Our target is elongation factor 1-beta, a nucleotide exchange factor in protein synthesis. Here is the sequence we use: MGITLIKIKLMPASPDANIEEIKRKAKEIIEANKGKSVSFEEQPIAFGLKAVIAGFEQNEDDGKLEPIEEGLRKIENVSSAEVTDMRRAFG

The binder is a nanobody, and it starts as: EVQVVESGGGLVQPGGSLRLSCAASGFTFTEVIPMTAWYRQAPGNQHERVAIIYDNGPNYYRDSVKGRFTISRDNAKNTGYLQMNSLKSEDTAVYYCATALEDRGPYPSIEIYWGQGTQVTVSS

Folding the sequences together gives this model.
């Protein structure tokens, strides 16, 4: 049984974007696509913009990221979503 | 060395237009400019964010300038622009360009470089 650890960087469209709403919608999309153990970090970038780093686990059999990336890009006030880390876990 | 230089400020009547430029130079081939912002400061006020342009998103504008100002850039010239139309007296300020410079080499980083400012005065 293979598990992949994934981080996706979400860039808000505006420094005024509601970060907590972005996190809530991101969690829903990731879980709907079989992602588990969803966590979030905020990373200040520039000009009042903060990246939202979504971390989650996905089983190897469930392992298409494209639906997750596409769903995340459709969140209101999200300008981009990019995978920034992908590693296999032991277990 | 990295340099950021604003130009294009001046005196203009209400309803007039100005185009500000922000030229960036002195960075290496692994460095890119993913974001550029314009800020302004009037006497007695704090700096306020006016506009942001970034690679993959809609541009951001402060509500008070939305519809009147347009941010753009020419990546071949590493130059950003702020087209300012329908200027009002409350737009009088020193305008600053801020450039986020990202090193996309083995150790990614982002640093912010500021110009020295260009005065915009909107006066009858």

Numbering runs sequentially along each chain, without an antibody scheme. The site takes in three stretches of target strand and loop: M11 to D16, I45 to L49, and S79 with S80. Every structure and binding change I describe is a computer's prediction, with no measurement behind it. Each trial alters the best nanobody so far, which I call the working design.

## Trial 1: A100->I

We begin in CDR3 with A100->I, enlarging an alanine that rests against the target's F47. In the model, this renders the binder less sticky. The variant has no reliable placement on the target, so crowding is only my guess. We keep alanine.

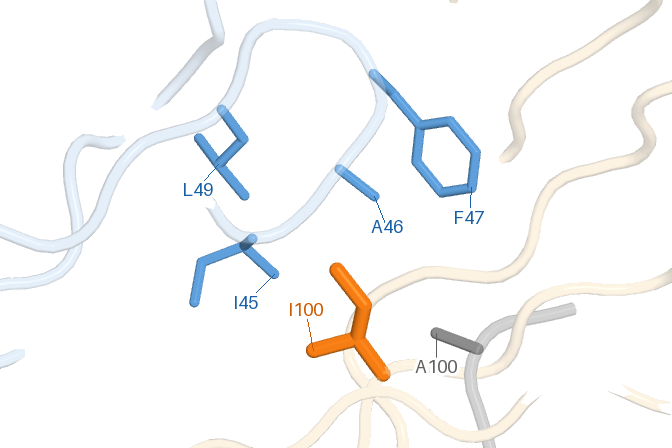
Here is A100->I, with the old side chain gray, the new one orange, and target residues I45, A46, F47 and L49 blue. The close-ups each come from a single predicted structure, whose polar contacts are dashed; the text counts only contacts that most of the models share.

## Trial 2: A100->D

A100->D puts a negative charge in that same spot beside target F47. The way I read the prediction, it is a loss for binding. The bound structure is uncertain, but a carboxylate would probably pay to shed its water against an aromatic ring. Alanine stays.

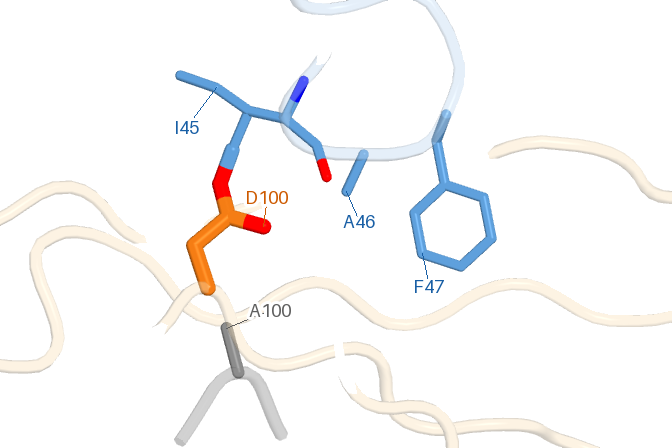
A100->D is shown with target I45, A46 and F47.

## Trial 3: A98->Y

Another CDR3 alanine, A98, also touches target F47. The change is A98->Y, and the predicted effect is a looser hold. There are no dependable contacts to inspect, though I suspect a second ring lacks room here. We leave A98 as it is.

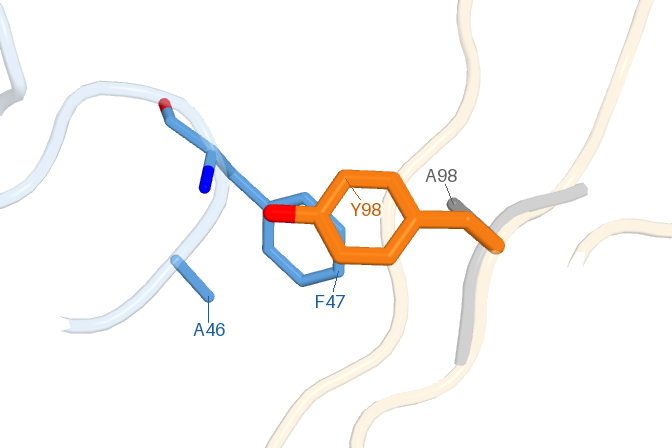
The A98->Y variant is laid onto the working design's pose, near target A46 and F47.

## Trial 4: A100->L

Back at position 100, A100->L offers target F47 a leucine in place of alanine. After this substitution, the predicted affinity is lower, and we drop it. Again the model cannot place the binder with confidence. All three replacements are bigger than alanine, which suggests a size limit.

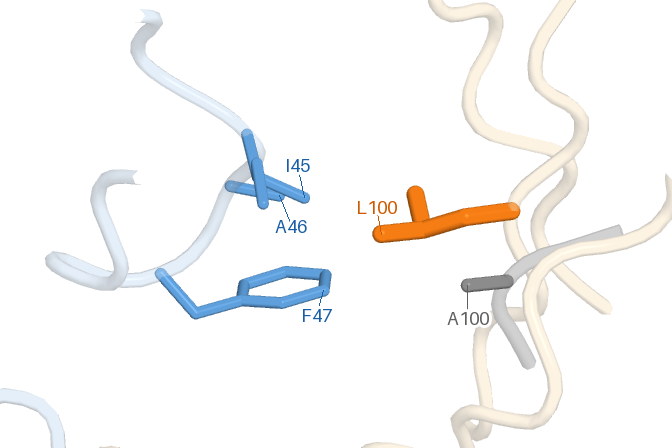
A100->L appears beside target I45, A46 and F47.

## Trial 5: Y54->I/Y60->W

Now to CDR2, with Y54->I/Y60->W. Y54 lies against the target's L49 and S79, and Y60 against its S14 and P15. In the model, the pair makes the binder stickier, and this becomes the working design.

I54 retains only L49. W60 still covers S14 and P15, and adds hydrogen bonds to target S14 and D16. A broad ring with a hydrogen bond donor plausibly suits this loop, but we cannot credit either substitution alone.

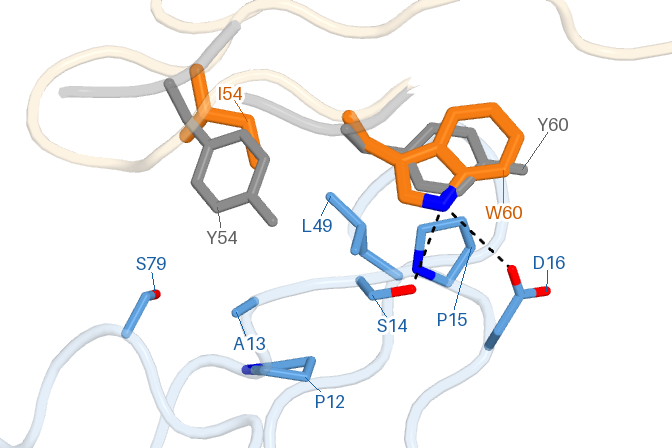
Y54->I/Y60->W is shown with target P12 through D16, L49 and S79.

## Trial 6: W60->V

W60->V swaps that ring, which engages target S14, P15 and D16, for a short branched side chain. As I see it, this is a loss for modelled binding. Valine touches only S14, presumably lacking the reach for P15, and its side chain cannot form hydrogen bonds. Tryptophan stays.

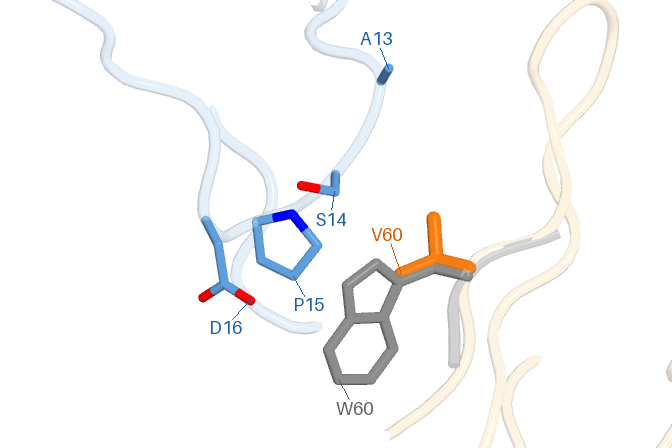
W60->V faces target A13, S14, P15 and D16.

## Trial 7: I54->Q

The binder's I54 leans on target L49. We make it polar with I54->Q. The effect on the computed hold? Tighter. Glutamine keeps the L49 contact and adds a hydrogen bond to the backbone of target P12. Likely its carbon stem does the packing while its amide finds a partner. Q54 joins the working design.

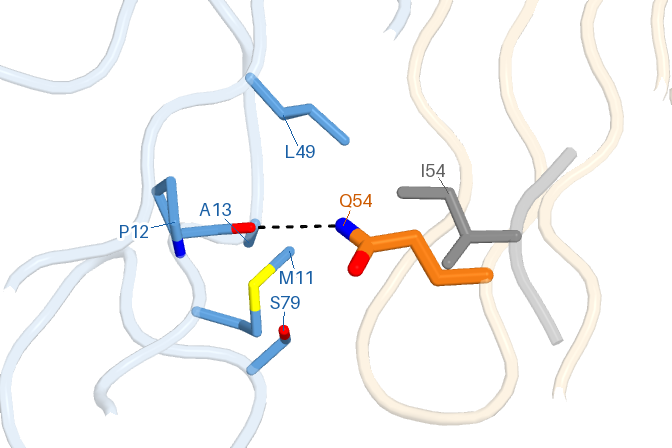
I54->Q sits among target M11, P12, A13, L49 and S79.

## Trial 8: A37->I

In CDR1, A37->I enlarges another alanine touching target F47. Afterward, the predicted affinity is far lower, so A37 remains. No trustworthy bound arrangement emerges. My inference is that the branched side chain takes space F47 needs.

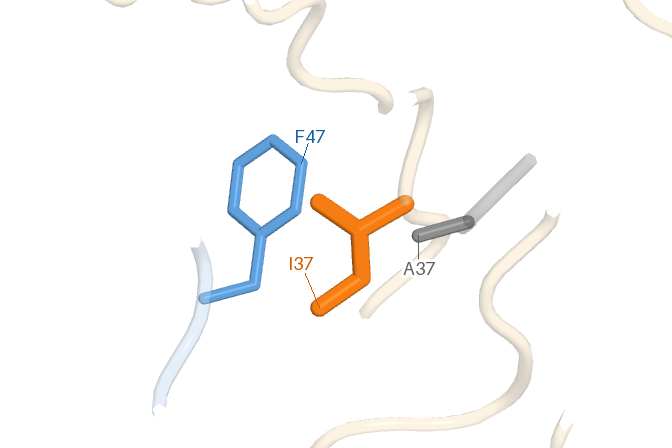
A37->I is drawn with target F47.

## Trial 9: I112->T

I112->T puts a smaller, more polar residue in CDR3, where isoleucine meets target A46 and F47. In the model, the binder is about as sticky as before. Threonine gives up A46 but keeps F47, suggesting that the A46 contact matters little. With no clear gain, we retain isoleucine.

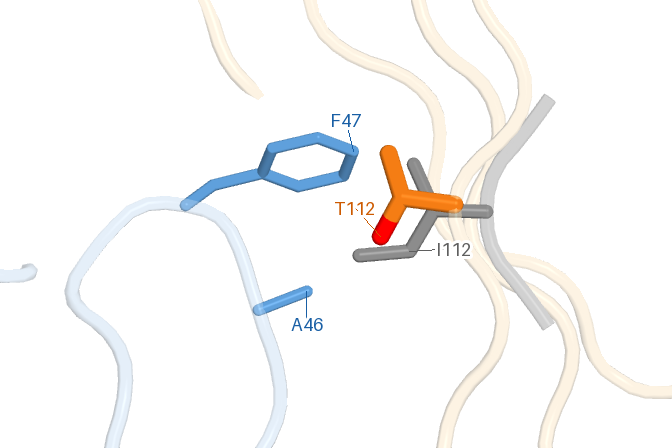
I112->T appears with target A46 and F47.

## Trial 10: W60->N/T99->F

Next is W60->N/T99->F. W60 covers target S14 and P15 and hydrogen bonds to D16, while T99, in CDR3, only grazes target F47. I read the prediction as a loss for binding, and neither substitution is kept.

N60 still touches S14 and P15, but trades the D16 bond for one to the target's A13 backbone. F99, too, merely brushes F47. Elsewhere, binder Q54 lets go of target P12 and L49, and binder E102 loses a salt bridge to target K9. Removing the large ring may unsettle CDR2, though the phenylalanine could also contribute.

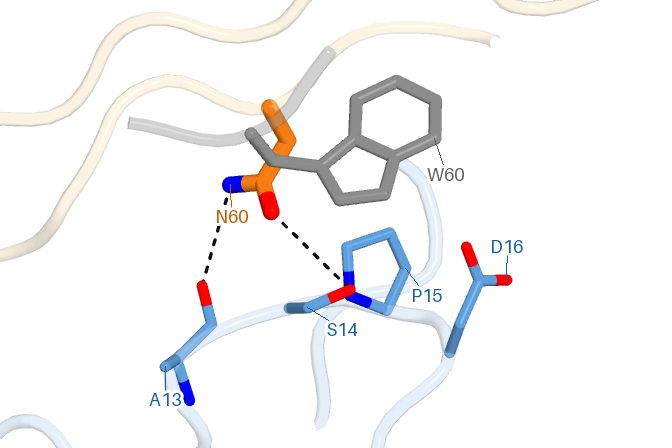
W60->N is shown with target A13, S14, P15 and D16.

## Trial 11: A37->L

We return to the CDR1 alanine against target F47. The change is A37->L, and the predicted hold is much looser. The model finds no convincing complex. Leucine branches farther out than isoleucine yet also fares badly, so bulk seems to be the trouble. We stay with alanine.

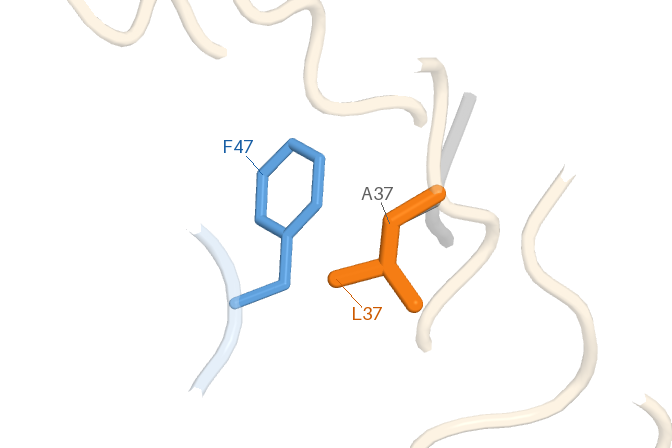
A37->L is drawn beside target F47.

## Trial 12: Q54->F

Q54->F replaces the glutamine that bonds to the target's P12 backbone and touches its L49. After this substitution, the computed affinity is lower. Phenylalanine contacts target A13 and L49, but the hydrogen bond is gone, and binder P58 loses its own contact with A13. Extra nonpolar surface apparently cannot replace the amide, so Q54 stays.

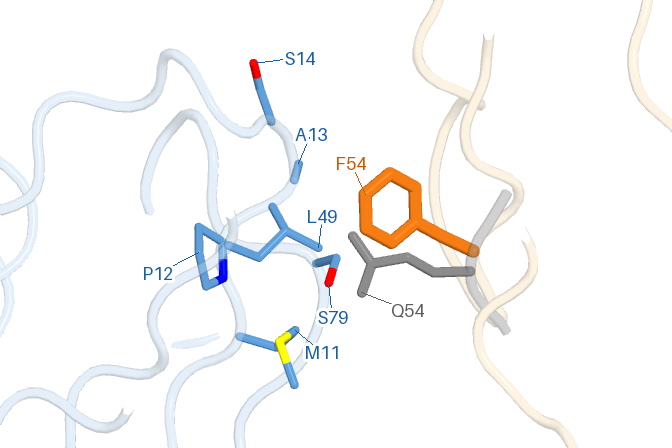
Q54->F sits among target M11 through S14, L49 and S79.

## Trial 13: P58->V

P58->V alters a CDR2 proline resting on target A13. In the model, this renders the binder stickier, and we carry it forward. Valine touches both A13 and S79 on the target. Meanwhile, binder M35 picks up target L49, and binder N56 gains a hydrogen bond to the S79 backbone. Perhaps lifting proline's backbone constraint lets the loop settle closer.

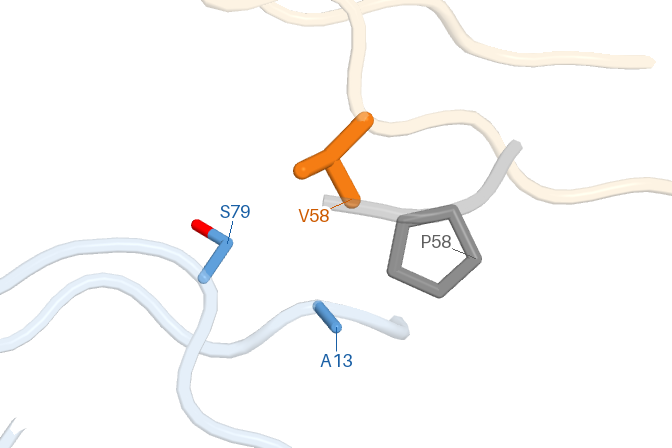
P58->V appears with target A13 and S79.

## Trial 14: A37->Y

A37->Y offers target F47 an aromatic neighbor in place of a methyl group. The way I see it, the prediction is a heavy loss for binding. Tyrosine does touch F47, but the binder's Y39 and I52 no longer do. It seems to win one contact by disrupting the surrounding pocket. We keep alanine.

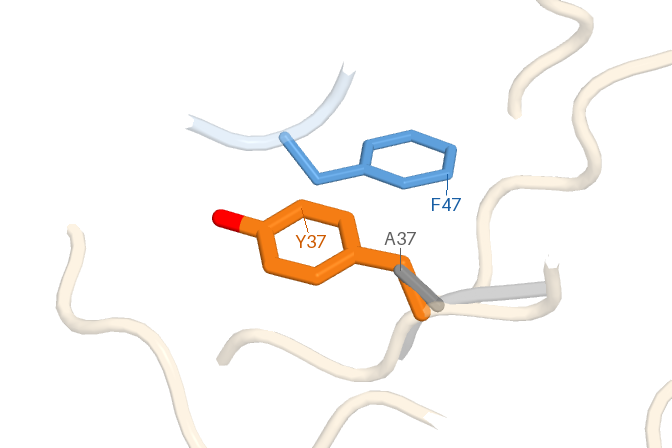
A37->Y is shown next to target F47.

## Trial 15: N56->S/E102->V

Consider N56->S/E102->V. In CDR2, N56 bonds to the backbone of target S79; in CDR3, E102 now has no consistent target partner. What happens to the predicted hold? It loosens, and we take neither substitution.

S56 only skims S79, V102 hardly reaches target I45, and binder M35 loses target F47. Serine may be too short for the hydrogen bond, but the two effects cannot be separated.

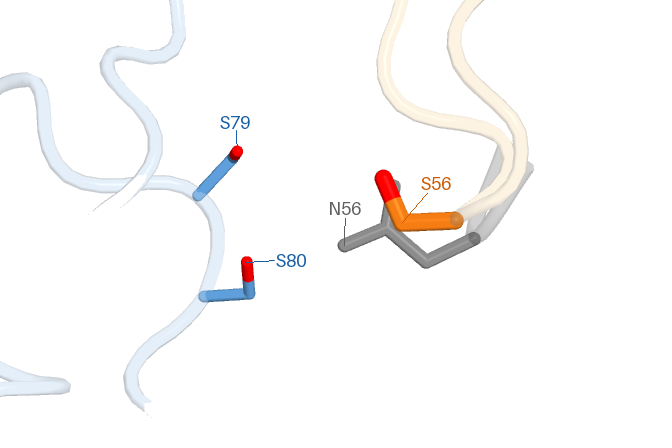
N56->S is drawn with target S79 and S80.

## Trial 16: W60->L

W60->L puts leucine where tryptophan meets target S14, P15 and D16. After this substitution, the predicted affinity is far lower, so tryptophan remains. Leucine keeps S14 and P15 but lacks the D16 hydrogen bond, as valine and asparagine do, which suggests that bond matters. The contacts don't explain why this drop is so large.

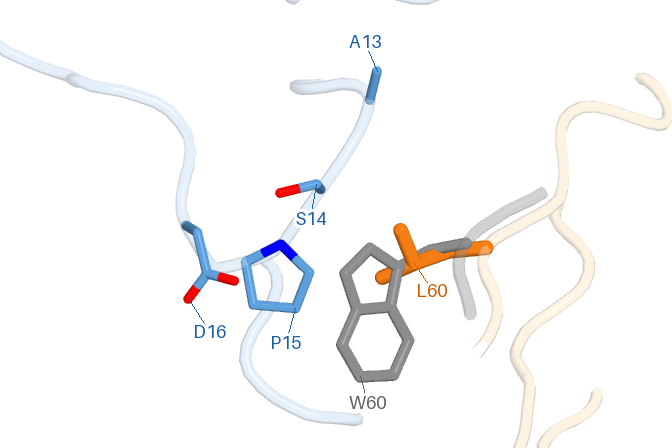
W60->L faces target A13, S14, P15 and D16.

## What this target wants

The best design overall comes from trial 13. It carries Y54->Q/P58->V/Y60->W relative to the start and is predicted to bind far better. Its sequence is: EVQVVESGGGLVQPGGSLRLSCAASGFTFTEVIPMTAWYRQAPGNQHERVAIIQDNGVNWYRDSVKGRFTISRDNAKNTGYLQMNSLKSEDTAVYYCATALEDRGPYPSIEIYWGQGTQVTVSS

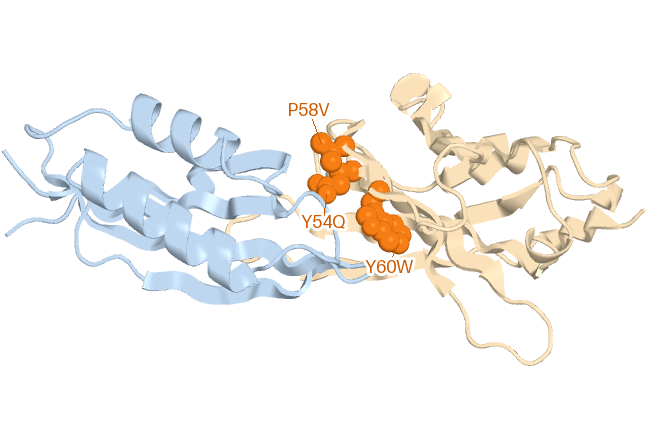
The whole final complex shows the target in pale blue and the binder in pale orange, with side chains that differ from the start as orange spheres.

The predictions favor a close-fitting pocket for the target's F47, built from binder M35, A37, Y39, I52, A98, A100 and I112, with framework R49 hydrogen bonding to the F47 backbone. Alanine beats every replacement tried at binder positions 37, 98 and 100, while 112 tolerates threonine.

Along CDR2, they favor packing combined with hydrogen bonds. That means tryptophan at 60 for target S14, P15 and D16, glutamine at 54 for the target's P12 backbone and S79, and valine at 58 against target A13 and S79. Asparagine at 56 probably helps by reaching the S79 backbone.

So, going by the predictions, avoid adding bulk or charge at those pocket alanines, especially bulk at 37. Avoid a purely nonpolar side chain at 54, and avoid trading the tryptophan at 60 for something smaller.